# Nanobody mutations against a bacterial DNA alkylation repair enzyme

Target, a bacterial DNA alkylation repair enzyme: MPTVNEVMHLLEEHQSPSTKKTLMVHGAREPFFGVKVGDMKAIMKTLKIKKDHQLALDLYATGNSDAMYFAGLIADEKKVTKAELKQWLKAAYWYMLYDFTVPWLAAESPFGEELGLEWIDSPEENIASAGWATLSNWMHLQSNDRLNLALYQSLLERVQKNIHQAQNRVRYTMNGFIIALGTQLPELTERCIEVSENLGKIEVNMGGTSCKVPDAGEYIFKIQEMGRIGKKKKMARC

Starting nanobody (both chains numbered sequentially, without an antibody scheme): DVQLQASGGGSVQAGGSLRLSCVASQNIFSRHISGWYRQVPGSQRERVALISRRYTSIAGSVEGRFTISRDNAKNSIYLQMNNLKPEDSAVYYCRARKNGVYWGQGTQVTVSS

Predicted structure:
């Protein structure tokens, strides 16, 4: 059975100085090795890890960013608790963890909508940012007949009202919410495009990276051209 | 209430071109999503093209052959239809959204082989 030490050893063996430099520009801080996601997936295959919830908990607790990301990939969404998700979010010190790792797992769990709605009301940037990302992932996974149209319409109006005054990473994930809503619920596709046009450019400080904030209206139009409005995902985790 | 008047339909041989026009009774196209839909008897209306303030969208079935444009001074949108095929034969409707949905009266396009 794989142990924390075995996983940490293999992660360290796959460290890449160029990957580490790139991750530091994006906000990763010691301790971490700088491991590519593709190499993490190779380690999962080598160790034959499909899902191992206790190992995920132990890896996340190390505080090493590569181990915390890896923990998110191997966590069991059927075993995770609300308390564990809240604790993981509190420990998520940079945006790969609080905009991706934690929201992916939360949205695949039974608790995604509930936690997303709770988190968007937080005054803390990492928690609020995770809330919008979680709701976005939830919409990509759930059939539309399980999504309350009036609720998501009211959230869209909240985003339009508040996005330019929101904290930096919250602006990023609120923009992602517009995209998710416009691509997933056809009844709101045109309204999401209009909201994007009303808002104009969403300014997000990307920390000197080459990453861009997508234009929500443009993205939604492209998905519409491809005939993919309402097309659901099987999983959020990448 | 907004009134939309579509025009420019007609009969054309395959490979030909037509340009449809839709005029609004008030300034609606500069700020609101609008576009063109078409319908053959017995089928639902299908989207052909949309235009918003900043973006356009063309249905895959007519991509590369049709283009949508707007002239805000004339309160008008247009559908340029090139390389027409018999399967493009339909009644074409313009549509606009402003608090509600408004439809123009259709204009018939008939493409003969």
């Amino acid at each position: 059975m794989p142990t924390v030490n075995e996983v940490m050893h293999l992660l360290e063996e796959h460290q890449s100085p160029s990957t580490k430099k790139t991750l530091m520009v994006h906000g990763a801080r010691e301790p971490f090795f700088g491991v590519k996601v593709g190499d993490m997936k190779a380690i999962m295959k080598t160790l034959k890890i499909k899902k191992d919830h206790q190992l995920a908990l132990d890896l996340y607790a190390t505080g090493n960013s590569d181990a915390m990301y890896f923990a998110g990939l191997i966590a069991d969404e059927k075993k995770v608790t609300k308390a564990e998700l809240k604790q993981w979010l509190k420990a998520a010190y940079w945006y790969m963890l609080y905009d991706f790792t934690v929201p992916w797992l939360a949205a695949e769990s039974p608790f995604g909508e509930e936690l997303g709605l709770e988190w968007i009301d937080s005054p803390e940037e990492n928690i609020a940012s995770a809330g919008w990302a979680t709701l976005s992932n939830w919409m990509h996974l759930q059939s539309n007949d399980r999504l309350n149209l009036a609720l998501y319409q009211s959230l869209l109006e909240r985003v339009q009202k508040n996005i330019h005054q929101a904290q930096n990473r919250v602006r990023y994930t609120m923009n992602g919410f517009i995209i998710a809503l416009g691509t997933q619920l056809p009844e709101l596709t045109e309204r999401c495009i209009e909201v994007s046009e009303n808002l104009g450019k969403i300014e997000v400080n990307m920390g000197g990276t080459s990453c861009k904030v997508p234009d929500a209206g443009e993205y939604i139009f492209k998905i519409q051209e491809m005939g993919r409005i309402g097309k659901k995902k099987k999983m959020a985790r990448c | 209430d907004v009134q939309l008047q579509a025009s420019g339909g007609g009969s054309v041989q395959a490979g030909g071109s037509l340009r449809l026009s839709c005029v609004a009774s008030q300034n609606i196209f500069s700020r609101h999503i609008s576009g063109w839909y078409r319908q053959v008897p017995g089928s639902q209306r299908e989207r052909v093209a949309l235009i918003s303030r900043r973006y356009t969208s063309i249905a895959g079935s007519v991509e590369g052959r049709f283009t949508i444009s707007r002239d805000n001074a004339k309160n008008s949108i247009y559908l340029q239809m090139n390389n027409l095929k018999p399967e493009d034969s339909a009644v074409y409707y313009c549509r606009a959204r402003k608090n509600g949905v408004y439809w123009g009266q259709g204009t018939q396009v008939t493409v003969s082989s």

All structures and binding effects were computed rather than measured, and may be mistaken.

## The three CDRs and the target's helices

Round 1 combined I33V, S57R and R97W, and predicted binding deteriorated sharply relative to the starting design. Originally, the binder's Ile33 (CDR1) had rested against target Glu190, Ile193 and Glu194, its Ser57 (CDR2) against target Phe221 and Glu225, and its Arg97 (CDR3) had formed a salt bridge with target Glu190. The variant could not be placed reliably, so no single mutation could be blamed.

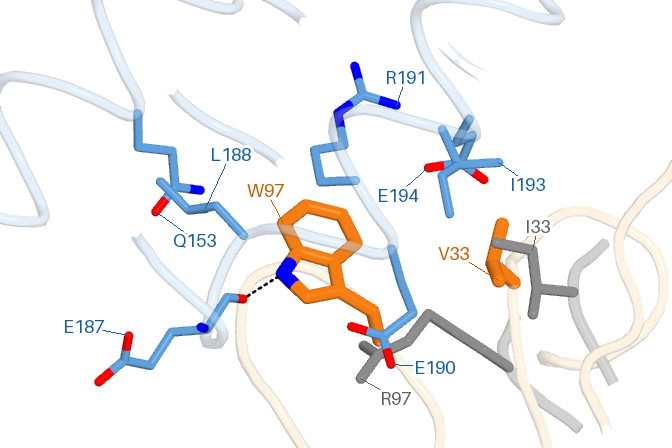
I33V and R97W near target Glu190, Arg191, Ile193 and Glu194, with old side chains gray, new ones orange and target residues blue. Only one of the repeated predictions is pictured each time, with dashes for its possible hydrogen bonds; the discussion ignores those that don't recur across predictions.

In round 2, the CDR2 changes S52D, R54L and S57G were predicted to hurt binding severely. No dependable pose emerged. The binder's Ser52 had hydrogen-bonded to target Glu197, and its Arg54 had paired with target Asp215. Adding a negative charge and removing a positive one probably suited this acidic surface poorly, while glycine left no side chain to meet target Phe221.

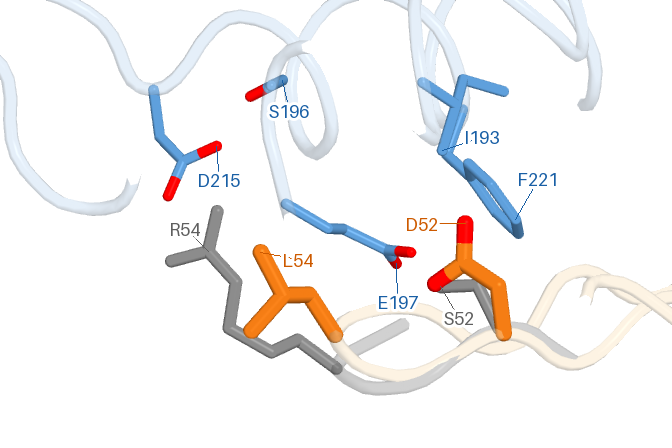
S52D and R54L, laid onto the earlier design's pose, near target Glu197, Asp215 and Phe221.

In the I58V variant of round 3, modelled binding was about as strong as in the best design so far. This CDR2 position only grazed target Glu225 with either side chain, so losing a methyl group apparently mattered little. The mutation was not kept.

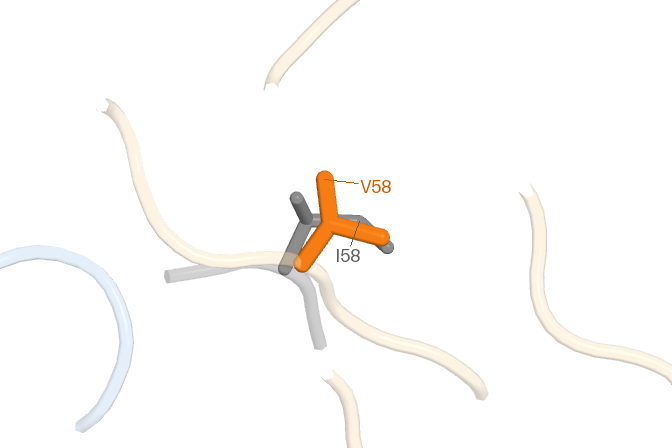
I58V, with no target residue close enough to be drawn.

For R97Y, in round 4, the prediction was improved binding. The binder's Arg97 gave up its salt bridge with target Glu190, and the tyrosine lay against target Glu190, Arg191 and Glu194. An aromatic ring can cover the aliphatic stems of charged side chains, and this broader contact may have outweighed the ion pair. The variant became the best design so far.

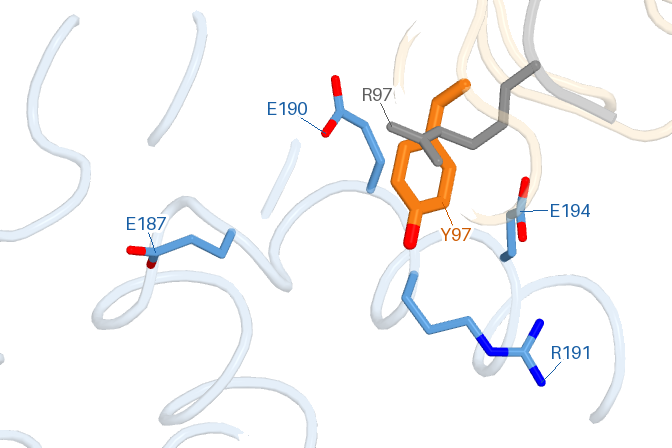
R97Y beside target Glu187, Glu190, Arg191 and Glu194.

## CDR2 and the neighbouring loops

The round 5 variant, carrying S52R, R54K and Y55W, was modelled as a badly compromised binder. It had no trustworthy pose. The binder's small Ser52 had sat against target Glu197 and Phe221, while its Tyr55 had contacted target Glu197, Gly217, Glu218 and Phe221 and hydrogen-bonded to Asp215. Arginine and tryptophan may have crowded this region, although their effects were not separated.

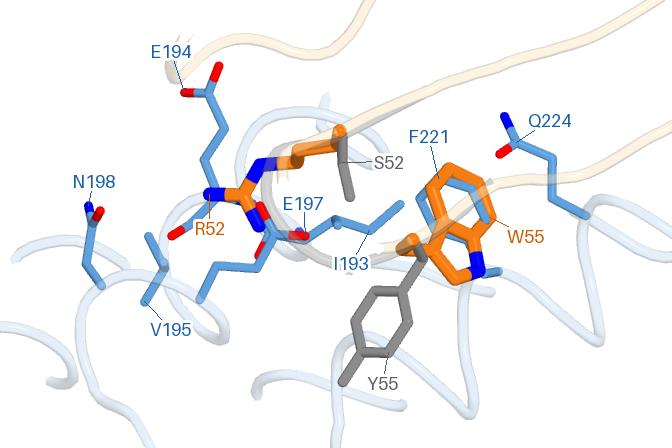
Y55W and S52R, laid onto the earlier design's pose, near target Ile193, Glu197 and Phe221.

Applied alone to the best design so far in round 6, R54K was computed to be roughly neutral for binding. Like arginine, the lysine formed a salt bridge with target Asp215 and met target Glu197 through packing and a backbone hydrogen bond. Either cation evidently served, which made R54K an unlikely sole cause of the previous loss. It was not adopted in this round.

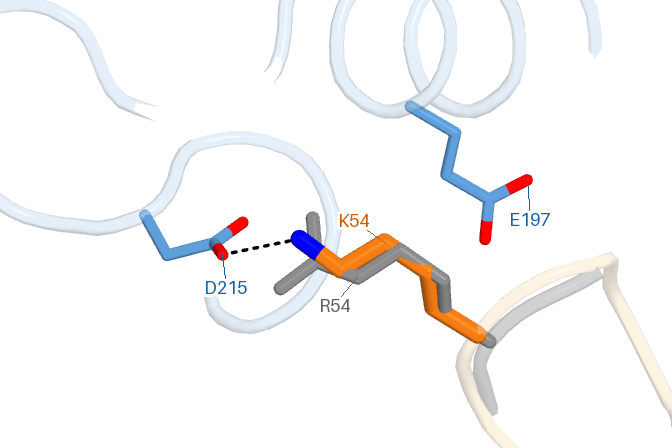
R54K beside target Glu197 and Asp215.

With R31V, in round 7, predicted binding remained essentially unchanged. The binder's Arg31, in CDR1, had only brushed target Glu194, and valine brushed Glu194 and Glu197. A charge seemed dispensable at this peripheral position, and the mutation was set aside.

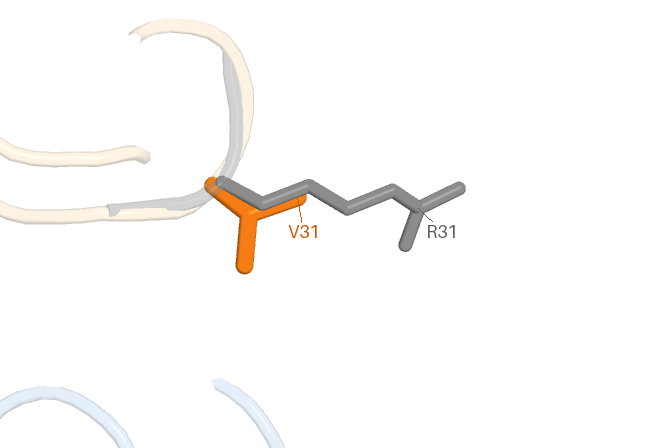
R31V, with no target residue near enough to be shown.

Together, S52K, Y55F and R95K were expected to hurt binding greatly in round 8. No confident placement was found. The mutations removed the binder hydroxyls at positions 52 and 55, which had bonded to target Glu197 and Asp215, and shortened the CDR3 side chain paired with target Glu190. Every variant that replaced Ser52 had lost its pose, suggesting a need for a small, neutral residue there, though each carried other mutations.

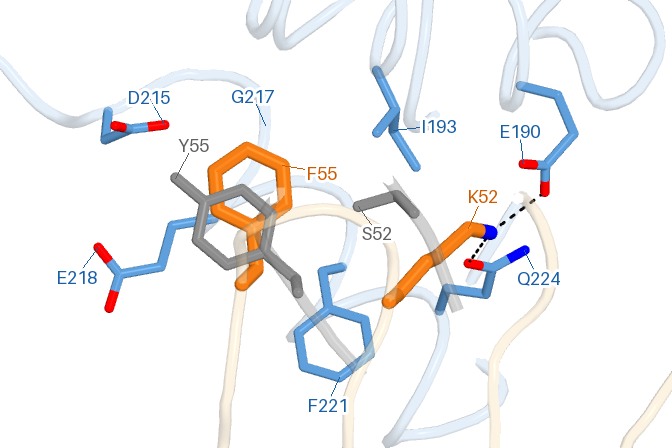
Y55F and S52K near target Ile193, Asp215, Glu218 and Phe221.

## CDR1, CDR2 and the framework face

Round 9 joined I33V, R54K and I58V, and the modelled association was stronger than in the best design so far. The binder's Val33 retained isoleucine's contacts with target Glu190, Ile193 and Glu194. Its Lys54 kept the salt bridge to target Asp215 but lacked the backbone bond to Glu197, and its Val58 stayed peripheral.

In the binder's framework, Tyr37 gained a hydrogen bond to target Glu190, while Arg47 bonded to the backbone of target Pro186 and leaned on Thr189. Binder Tyr55 lost its contacts with target Glu197, Asp215 and Gly217. The nanobody may have settled differently, but I33V was never tested alone, so the gain belonged to the combination. All three mutations were carried forward.

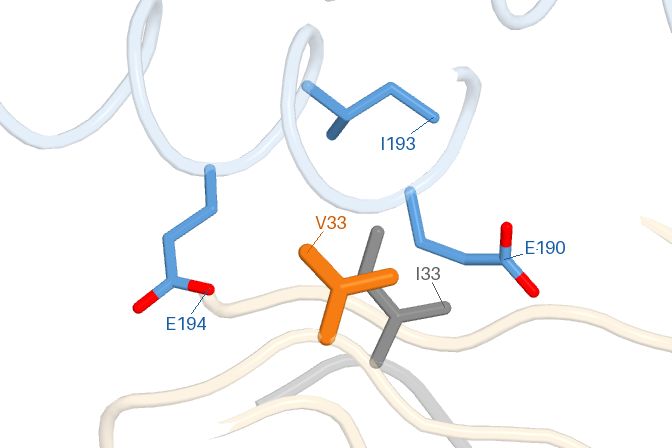
I33V against target Glu190, Ile193 and Glu194.

For R53K, in round 10, computed binding was about level with the best design so far. In CDR2, the binder's Arg53 had formed a salt bridge with target Glu197 and a hydrogen bond with Asn198. Lysine lost both, yet kept the packing and backbone bond to Glu197, so those two side-chain bonds seemed inessential. Arginine was retained.

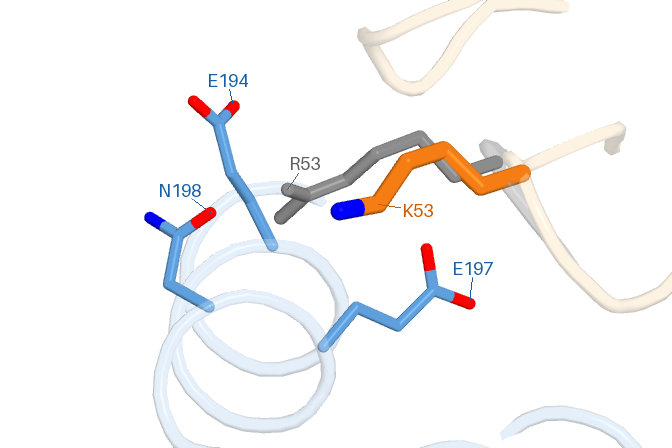
R53K near target Glu194, Glu197 and Asn198.

In round 11, variant R53Q was predicted to be a weaker binder. Glutamine preserved only the backbone bond to target Glu197, and the binder's Arg47 lost hydrogen bonds to target Pro186 and Gln224. Since lysine had been tolerated, position 53 appeared to favor a long, positive side chain lying along this acidic helix. The mutation was discarded.

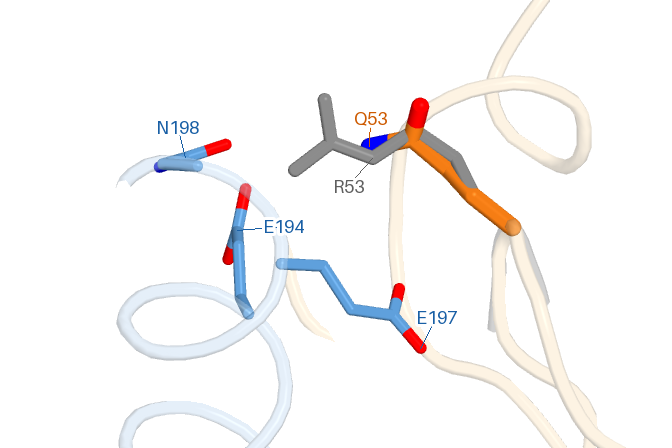
R53Q near target Glu194, Glu197 and Asn198.

Introduced in round 12, R31K favored binding in the model. Lysine, like arginine, scarcely reached target Glu194, and the binder's Tyr97 lost a hydrogen bond to target Gln153. These contacts did not explain the gain, but the variant became the best design so far.

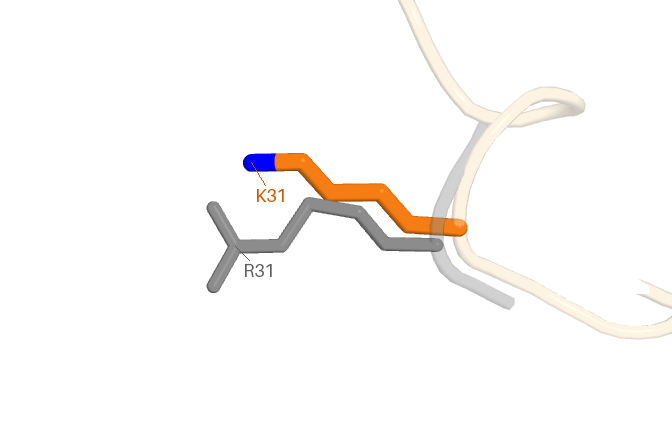
R31K, with no target residue within drawing range.

Round 13 brought together Y55N, S57H and R95Y, and predicted binding fell steeply. The binder's Asn55 hydrogen-bonded to target Glu197 and still touched Phe221, but no longer met Glu218. Its His57 stayed against target Phe221 and bonded to Glu225, while its Tyr95 made a hydrogen bond to target Glu190 in place of the salt bridge.

The framework contacts gained in round 9 disappeared. Additional hydrogen bonds from CDR2 apparently could not offset the loss of these contacts, an aromatic ring and an ion pair. None of the mutations was kept.

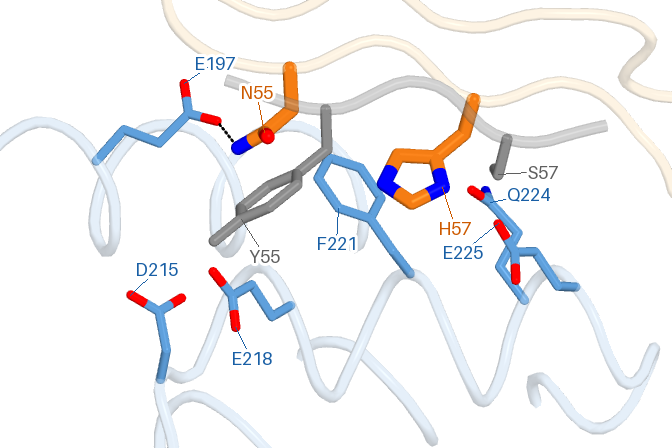
Y55N and S57H near target Glu197, Glu218, Phe221 and Glu225.

In round 14, the T56S change was predicted to help binding. Both side chains at this CDR2 position made only glancing contact with target Phe221 and Glu225. However, the binder's Tyr55 regained its hydrogen bond to target Asp215, and its Tyr97 packed against target Glu190. Removing the branched side chain may have let the loop settle more favorably, and the mutation was kept.

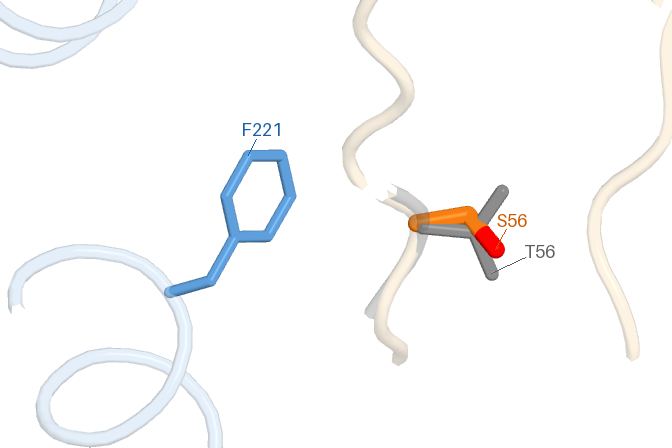
T56S near target Phe221.

## The interface as a whole

The best design overall carried R31K, I33V, R54K, T56S, I58V and R97Y. Its predicted binding was far better than that of the start, and its interface was modelled with confidence.

Final nanobody: DVQLQASGGGSVQAGGSLRLSCVASQNIFSKHVSGWYRQVPGSQRERVALISRKYSSVAGSVEGRFTISRDNAKNSIYLQMNNLKPEDSAVYYCRAYKNGVYWGQGTQVTVSS

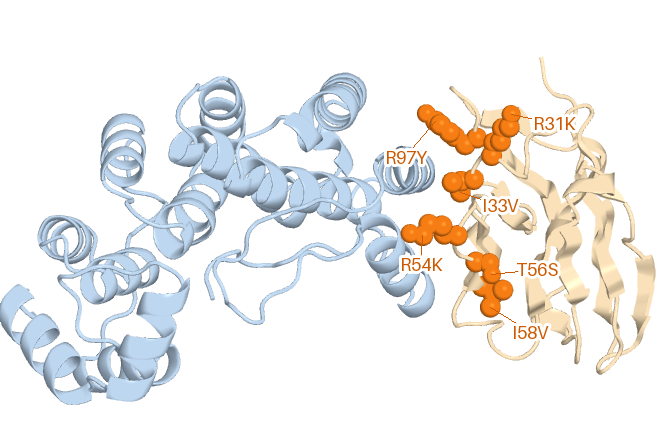
The final complex, with the target pale blue, the binder pale orange and side chains differing from the start shown as orange spheres.

The predictions favored a binder that combined positive charge with close packing on this acidic, largely helical surface. Around target Glu190, the preferred binder had Arg95 and framework Arg47 for salt bridges, Tyr37 for a hydrogen bond, Tyr97 for aromatic packing and a compact, hydrophobic Val33 that also reached target Ile193. Long cations suited binder positions 53 and 54, facing target Glu197 and Asp215. Binder Leu50, Ser52, Tyr55 and Ser57 covered target Phe221, and serine was preferred to threonine at the adjacent position 56.

The predictions disfavored glutamine at binder position 53. They also argued against bulky or charged residues at 52 and against replacing Tyr55, Ser57 or Arg95, although these cautions rested only on combined mutations.